Minibinder designs against an MqsA family antitoxin

A histidine marks this site: it lies in a loop of the target, just ahead of a helix, and offers both its ring and its backbone to a partner. The target is a type II toxin-antitoxin system MqsA family antitoxin from Alphaproteobacteria, possibly a single domain of it, and the binder is an 88-residue minibinder. All structures and binding effects here are computed, and none has been tested by experiment.

Target sequence: METRIHPETGAMLKRDIRPQVIQYGIYRMVVDTPGWYPDEGNDGIHEMNDLDQNEATFVNLRSAYIAHLKDFRDRLNLTQEAASDLIGGGPRAFQKYESGRGQPTSAAIKLIEVLYERPDVLRILAKVNAGCEPIAA

Starting binder: MSGRFRIVRVRVRRVPSWFNPNAFLKRAARELSKRFGLEEAYIKFLKDNDVVFSFLFPPDFKDVEEVKRVLRSLIDEELPGYEVVEIR

Predicted starting complex, target first:
Amino acid sequence: METRIHPETGAMLKRDIRPQVIQYGIYRMVVDTPGWYPDEGNDGIHEMNDLDQNEATFVNLRSAYIAHLKDFRDRLNLTQEAASDLIGGGPRAFQKYESGRGQPTSAAIKLIEVLYERPDVLRILAKVNAGCEPIAA
Amino acid sequence: MSGRFRIVRVRVRRVPSWFNPNAFLKRAARELSKRFGLEEAYIKFLKDNDVVFSFLFPPDFKDVEEVKRVLRSLIDEELPGYEVVEIR
């Protein structure tokens, strides 16, 4: 059994493999992650080679989510500009998401999925985006 | 066991879901190895989605402020506009 002393705390660490969740967009995977871990919990450290599978998984989930966003736009017959106007997140938001330089907020992710399943809801968003006058009391 | 390393730390609080800590560790370690003779780098995941990167140099290492400047530049590329990063 390999051991090492934590360079910062002096704690004894053991070589072990423990699960870590990788998440991007609507996608999630658990990756068995090598590291130097204490017997009790929250101060493990990971060397660069420990995280190769985590990085590969992250890249794969990002690619899958980008493909999902493109499929979303295709199904609703939206350009990137129109999707950005519809969903929000600022000008050129979908160009940013589809280049991997960010992703939608949690609320926007949920709205995208609702619209993916129920495109008829688009008429509600059109009212919101156009604005309306308040109804007098 | 005091003082075997000079350590520079980057803490990212509440890591955004799109940020890839492993990719940052590899990139930063590569850059610091090229320029400064980095001995070791590792990552620690904390509660509340905080992450700490530690970069270890020989105990007589002197260019700490330049390392911090490089790390700040790399963070600014990976987390543009984020205010919750500390470099010590």
């Amino acid at each position: 059994m390999e051991t090492r002393i934590h360079p910062e705390t002096g704690a004894m660490l053991k070589r072990d493999i423990r699960p870590q969740v990788i998440q991007y967009g609507i996608y999630r995977m658990v990756v068995d992650t090598p590291g130097w871990y204490p017997d009790e919990g929250n101060d493990g450290i990971h060397e660069m080679n420990d995280l190769d599978q985590n990085e590969a998984t992250f890249v794969n989930l990002r690619s899958a989510y980008i493909a999902h966003l493109k499929d979303f736009r295709d199904r609703l017959n939206l350009t990137q500009e129109a999707a950005s106007d519809l969903i929000g997140g600022g000008p050129r938001a979908f160009q940013k998401y589809e280049s991997g330089r960010g992703q939608p907020t949690s609320a926007a992710i949920k709205l995208i999925e609702v619209l993916y399943e129920r495109p008829d809801v688009l008429r509600i968003l059109a009212k919101v985006n156009a604005g309306c006058e308040p109804i007098a009391a | 066991m005091s003082g075997r390393f000079r350590i520079v730390r980057v803490r990212v609080r509440r890591v955004p879901s799109w940020f890839n800590p492993n990719a940052f560790l590899k990139r930063a370690a590569r850059e610091l190895s090229k320029r400064f003779g980095l001995e070791e780098a590792y990552i620690k995941f904390l509660k509340d989605n905080d992450v700490v990167f530690s970069f270890l140099f020989p105990p007589d290492f002197k260019d700490v402020e330049e390392v911090k400047r490089v790390l700040r530049s790399l963070i600014d590329e990976e987390l543009p506009g984020y205010e919750v990063v500390e470099i010590r």

The histidine is the target's H46, which initially pairs backbone to backbone with I43 in the binder's strand 2. The binder's helix 1 lies against target M48, L51, D52 and E55, while its sheet meets target P7 and E8. Every edit is in the binder, and each design is made from and compared with the parent, the best design up to that point.

Design 1. The R9N, A41N variant is predicted to bind the target less tightly than the parent. In strand 1, R9 packs against target E8 and forms a salt bridge with it, whereas N9 offers only a hydrogen bond. N41, in strand 2, merely grazes target M48, and binder K44 loses its salt bridge to target D43. Weaker charge pairing may explain the decline, and the parent stays.

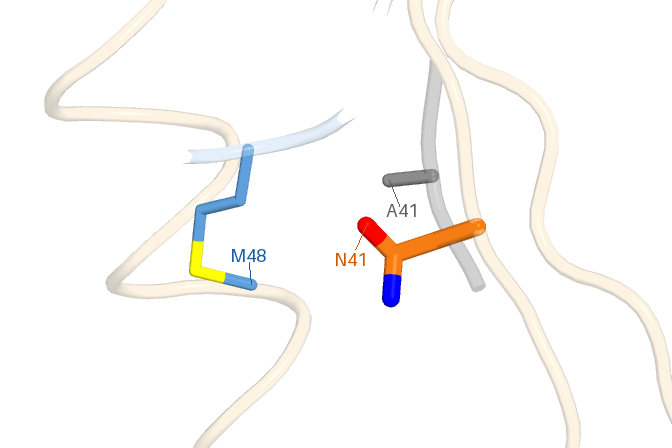
A41N beside target M48, with the old side chain in gray, the new one in orange and target residues in blue. The close-ups each come from a single predicted structure, whose polar contacts are dashed; the discussion ignores those that don't recur across predictions.

Design 2. Carrying Y42W, I43D and S54H, the binder is greatly impaired in predicted binding and has no reliable placement on the target. In the parent, Y42 of strand 2 rests on target P7 and I45, and both it and S54 of strand 3 hydrogen-bond to target E8. Larger rings may not fit there, and D43 would bring a charge to where isoleucine touches the target's hydrophobic L51.

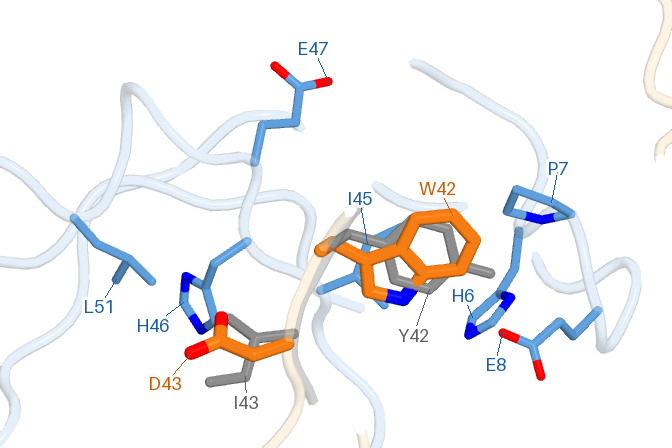
Y42W and I43D, laid onto the parent's pose, with target P7, E8, I45, H46 and L51.

Design 3. In simulations of the complex, the E40Y, Y42L variant binds far less favorably than the parent, and its position is uncertain. Tyrosine at 40, in strand 2, cannot keep the glutamate's salt bridge to target R4, though it removes a negative charge near target E47. Leucine at 42 has no hydroxyl for target E8. Either loss could matter.

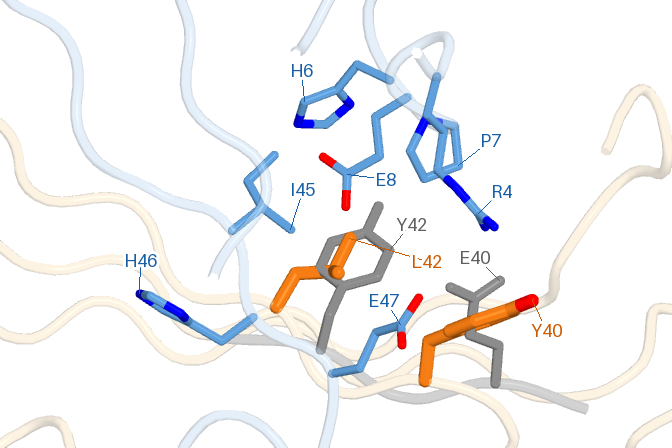
Y42L and E40Y near target R4, P7, E8, I45 and E47.

Design 4. The N20S, Y42S, F45L variant is expected to bind much more weakly than the parent, with no dependable docking. All of these side chains shrink: N20, in a loop, packs against target F58, Y42 against target P7 and I45, and F45 against target H46. Serine retains a hydroxyl at 42, but is probably too short to stand in for tyrosine.

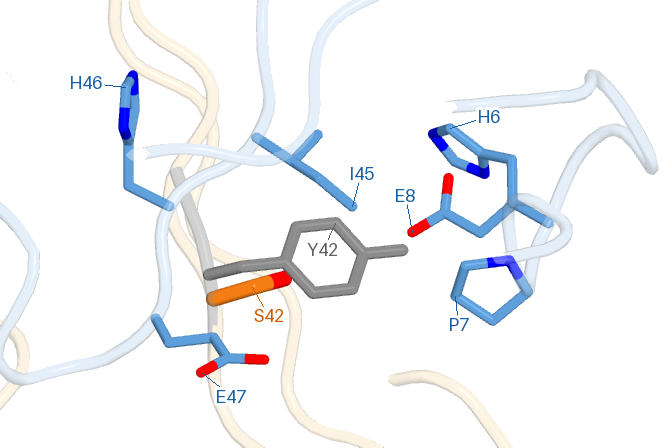
Y42S with target H6, P7, E8 and I45.

Design 5. With L25M, F45M and L56E, predicted binding falls far below the parent's, and no trustworthy complex emerges. Flexible methionines replace the helix 1 leucine on target M48 and the strand 2 ring on target H46. In strand 3, a glutamate replaces the leucine covering target P7, plausibly a poor trade so close to the target's acidic E8.

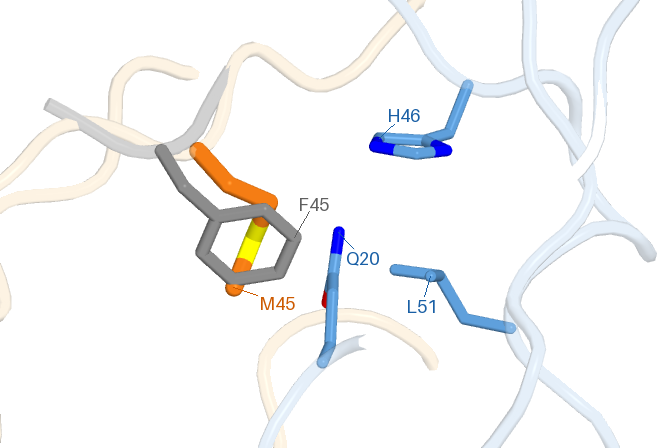
F45M with target Q20, H46 and L51.

Design 6. Modeled with the target, the A23G, F45P variant binds far less favorably than the parent and finds no convincing orientation. Proline removes the ring that meets target H46 and lacks the backbone NH a strand normally uses for pairing. A23 only brushes target E55, but glycine could loosen helix 1, so the harm may lie partly in the binder's fold.

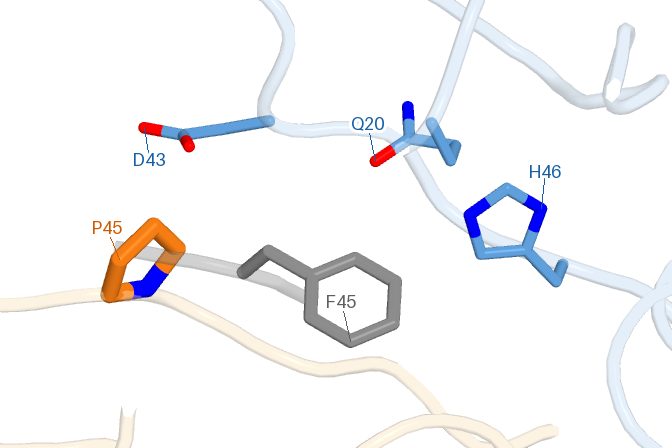
F45P with target Q20, D43 and H46.

Design 7. The R9S, E40M, Y42R variant is predicted to bind much less tightly than the parent, and cannot be placed with confidence. It gives up the salt bridges from R9 to target E8 and from E40 to target R4. Arginine at 42 could in principle pair with an acid, but may be a poor substitute for a ring lying on target P7 and I45.

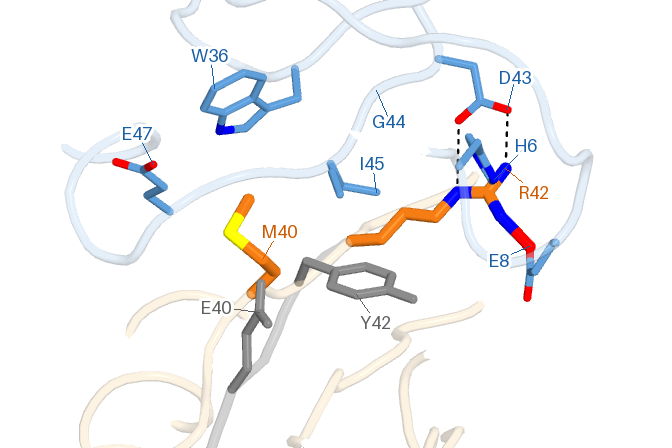
Y42R and E40M near target H6, E8, I45 and E47.

Design 8. Carrying N22E and K44S, the binder is improved in predicted binding and becomes the parent. In helix 1, N22 hydrogen-bonds to target E55 and the backbone of target L51; E22 loses those bonds, keeps the packing and extends it to target N54. In strand 2, S44 gives up the salt bridge to target D43 and only skims target G44 and I45. With polar contacts lost and an acid added beside an acidic helix, the contacts do not readily explain the gain.

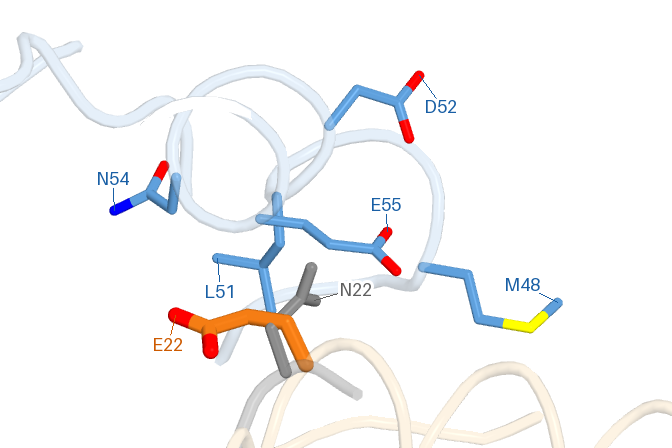
N22E beside target L51, D52, N54 and E55.

Design 9. In simulations, the M1S, S17G, I43F variant binds far less favorably than the new parent, with no well-defined position. M1 has no lasting contact with the target. Loop residue S17 hydrogen-bonds to target Q103 through both backbone and side chain, and glycine could keep only the former. F43 adds bulk next to target H46 and L51. This design cannot show which edit is responsible.

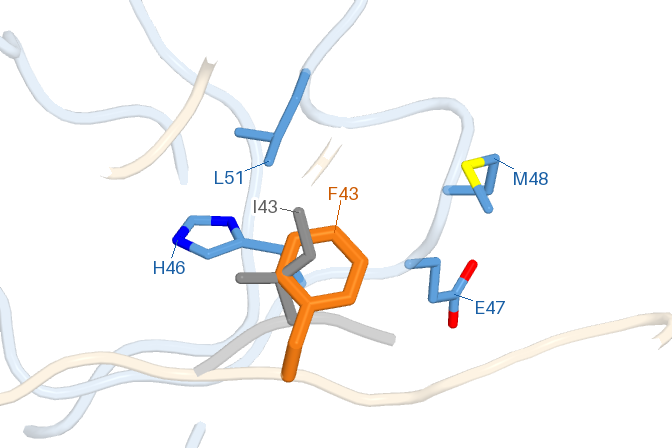
I43F with target H46, E47, M48 and L51.

Design 10. The S17M, F19M, E40Y variant is expected to bind much more weakly than the parent, and its docking is unresolved. M17 lacks the hydroxyl that meets target Q103, and F19 only grazes target F58, though it may help shape its own loop. As in design 3, tyrosine at 40 forfeits the salt bridge to target R4, here with Y42 intact.

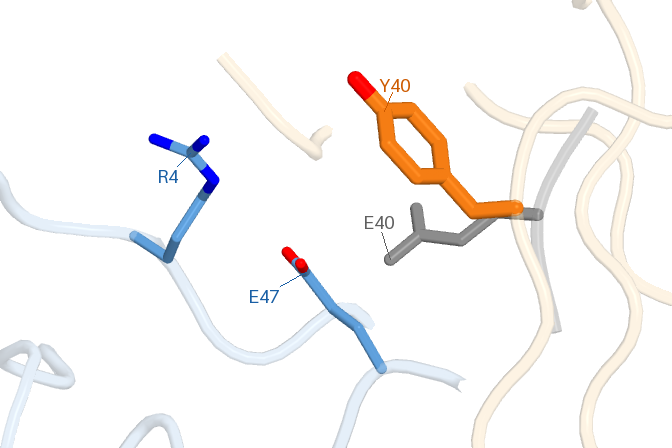
E40Y with target R4 and E47.

Design 11. With S17G, L25F and F45Y, predicted binding improves on the parent's, and all three edits are carried forward. G17 keeps the backbone hydrogen bond to target Q103, so the serine hydroxyl appears dispensable. F25 reaches target L51 as well as M48, and Y45 still lies against target H46. Binder K26 regains a contact with M48 that it lost in design 8, while binder A29 loses its own. Broader hydrophobic cover of the target helix is a plausible cause, though no edit is isolated.

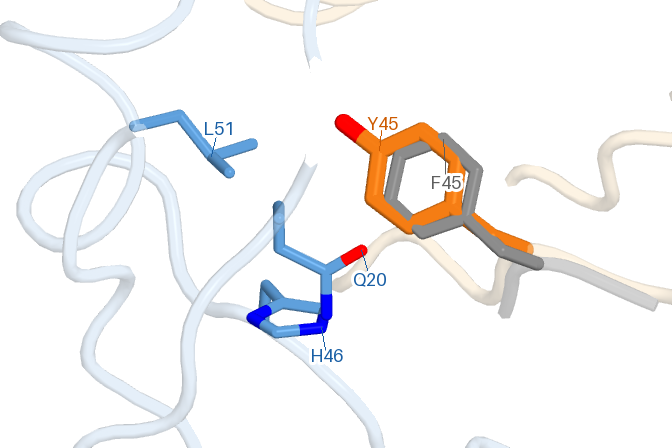
F45Y with target Q20, H46 and L51.

Design 12. Modeled with the target, the A23R, I43Y variant binds far less favorably than the parent and has no credible placement. A23 now packs against target E55, where arginine would offer an opposite charge but needs much more room. Tyrosine at 43 may push a polar hydroxyl into the snug contact with target H46 and L51.

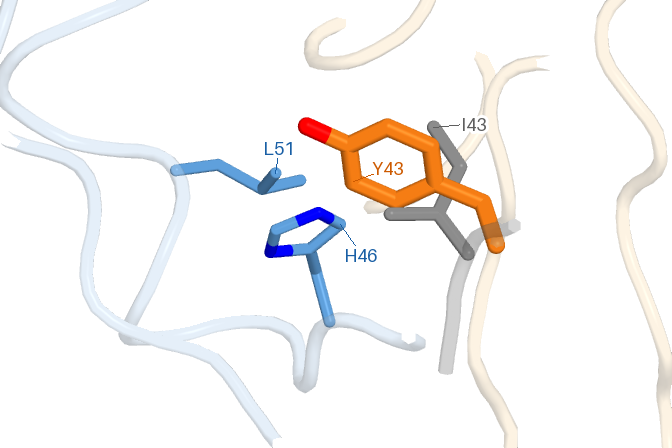
I43Y with target H46 and L51.

Design 13. The F19A, A23S, K26R variant is predicted to bind less tightly than the parent. In helix 1, S23 exchanges packing on target E55 for a hydrogen bond. R26 keeps the salt bridges to target D52 and E55 but no longer packs against the latter, and binder E22 leaves target N54. A19 remains at the fringe of target F58. The new hydrogen bond perhaps fails to repay the looser packing.

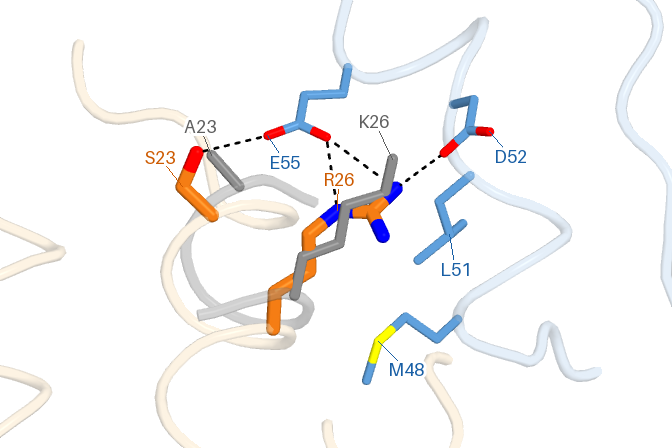
K26R and A23S beside target M48, L51, D52 and E55.

Design 14. Carrying R9M, W18F and A41V, the binder is severely impaired in predicted binding, with no settled orientation. Loop residue W18 spans target Y24, R101 and G102, a surface that a smaller ring may not cover. M9 cannot form the salt bridge to target E8, and V41 adds bulk where alanine just reaches target H46 and E47.

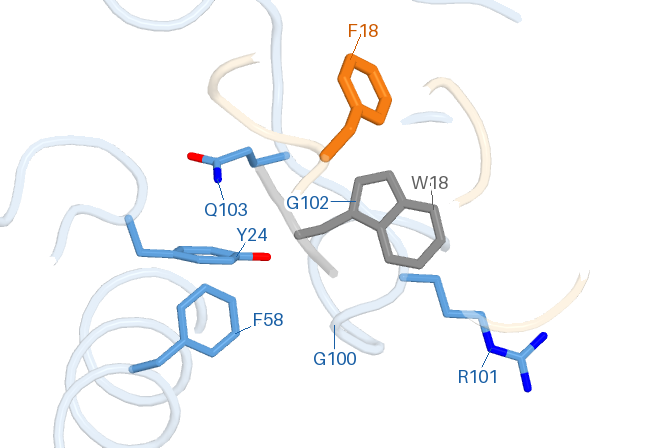
W18F with target Y24, R101, G102 and Q103.

Design 15. In simulations, the K26M, Y42F, L56S variant binds far less favorably than the parent. M26 keeps its packing but loses the salt bridges to target D52 and E55, and S56 lets go of target P7. The parent's Y42 packs against target H6, P7, E8 and I45 and hydrogen-bonds to E8, whereas F42 lies against target R4, I45 and E47. This suggests that the hydroxyl holds the ring in place.

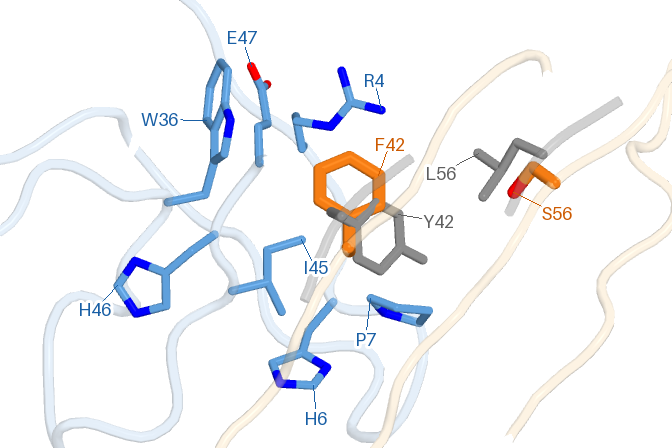
Y42F and L56S near target R4, H6, P7, I45 and E47.

Design 16. The A23S, E40L, E78Q variant is expected to bind more weakly than the parent. S23 again trades packing for a hydrogen bond to target E55, and position 78, in helix 2, stays marginal to target R101. L40 makes no lasting contact, which suggests that the salt bridge to target R4 is worth more than relief from the like charge of target E47, although A23S may share the cost.

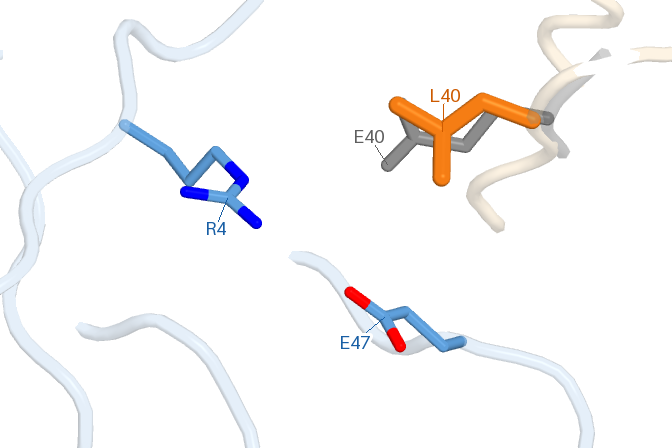
E40L with target R4 and E47.

Design 17. With G17M, F19L and Y42F, predicted binding drops far below the parent's. M17 keeps the backbone bond to target Q103 and adds packing on target Q23, while L19 changes little. F42 again loses the hydrogen bond to target E8 and shifts toward target R4 and E47, and binder E22 again leaves target N54 and E55. Since this recurs with K26 and L56 intact, the missing hydroxyl is the likeliest cause.

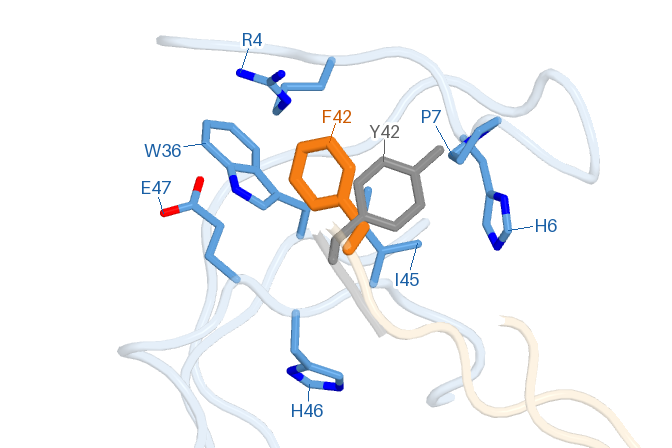
Y42F with target R4, H6, P7, I45 and E47.

Design 18. Modeled with the target, the I43F, V67A, E77S variant binds more favorably than the parent and replaces it. F43 preserves the backbone pairing with target H46 and the packing on H46 and L51. Binder Y45 now reaches target L51 and hydrogen-bonds to target N54, and binder A29 returns to target M48, although binder R9 and K26 lose some packing. In helix 2, A67 is off the interface and S77 barely meets target R101. The ring at 43 may seat its neighbors better, but is not tested alone.

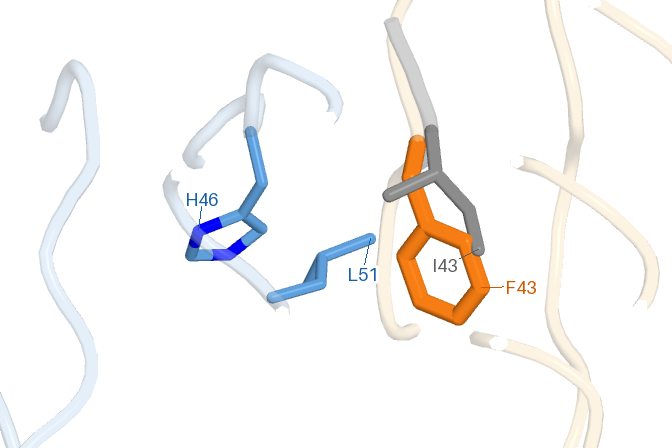
I43F with target H46 and L51.

Design 19. The M1S, K47P, S77E variant is predicted to bind much less tightly than the parent, and its placement is unreliable. M1 only brushes target E8, K47 has no lasting contact, and E77 restores the starting residue, so contacts explain little. Proline may distort strand 2. M1S also appears in design 9, whose other edits both occur in improved designs, so it too is suspect.

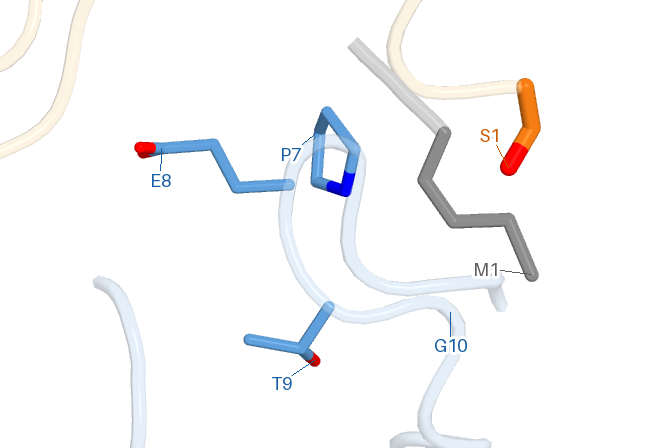
M1S, laid onto the parent's pose, with target P7, E8, T9 and G10.

The best design overall is design 18, which carries S17G, N22E, L25F, I43F, K44S, F45Y, V67A and E77S. It is predicted to bind far better than the starting binder, and its interface is modeled with confidence.

Final binder: MSGRFRIVRVRVRRVPGWFNPEAFFKRAARELSKRFGLEEAYFSYLKDNDVVFSFLFPPDFKDVEEAKRVLRSLIDSELPGYEVVEIR

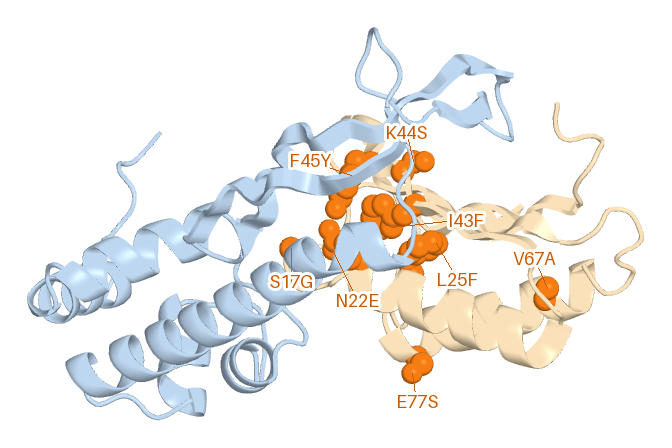
The final complex, with the target in pale blue, the binder in pale orange and the side chains that differ from the start as orange spheres.

The predictions favor a binder whose strand 2 pairs with the backbone of target H46 and presents aromatic side chains around it. Tyrosine at binder 42 is the clearest preference: its ring covers target H6, P7 and I45, its hydroxyl bonds to target E8, and every design replacing it fares much worse, albeit always alongside other edits. Phenylalanines at binder 25 and 43 and tyrosine at 45 together cover target H46, M48 and L51, with Y45 also bonding to target N54.

Around this core, the models favor complementary charges: binder R9 for target E8, E40 for target R4, and K26 for target D52 and E55. They also retain binder W18 against target Y24, R101 and G102, L56 on target P7, S54 bonded to target E8, and a small alanine at 23. At binder 17, glycine suffices for the backbone bond to target Q103. Changes to avoid, all judged from combined edits, are removing the hydroxyl at 42, placing aspartate or tyrosine at 43, losing the ring at 45, neutralizing the charged residues at 9, 26 and 40, and putting proline into strand 2.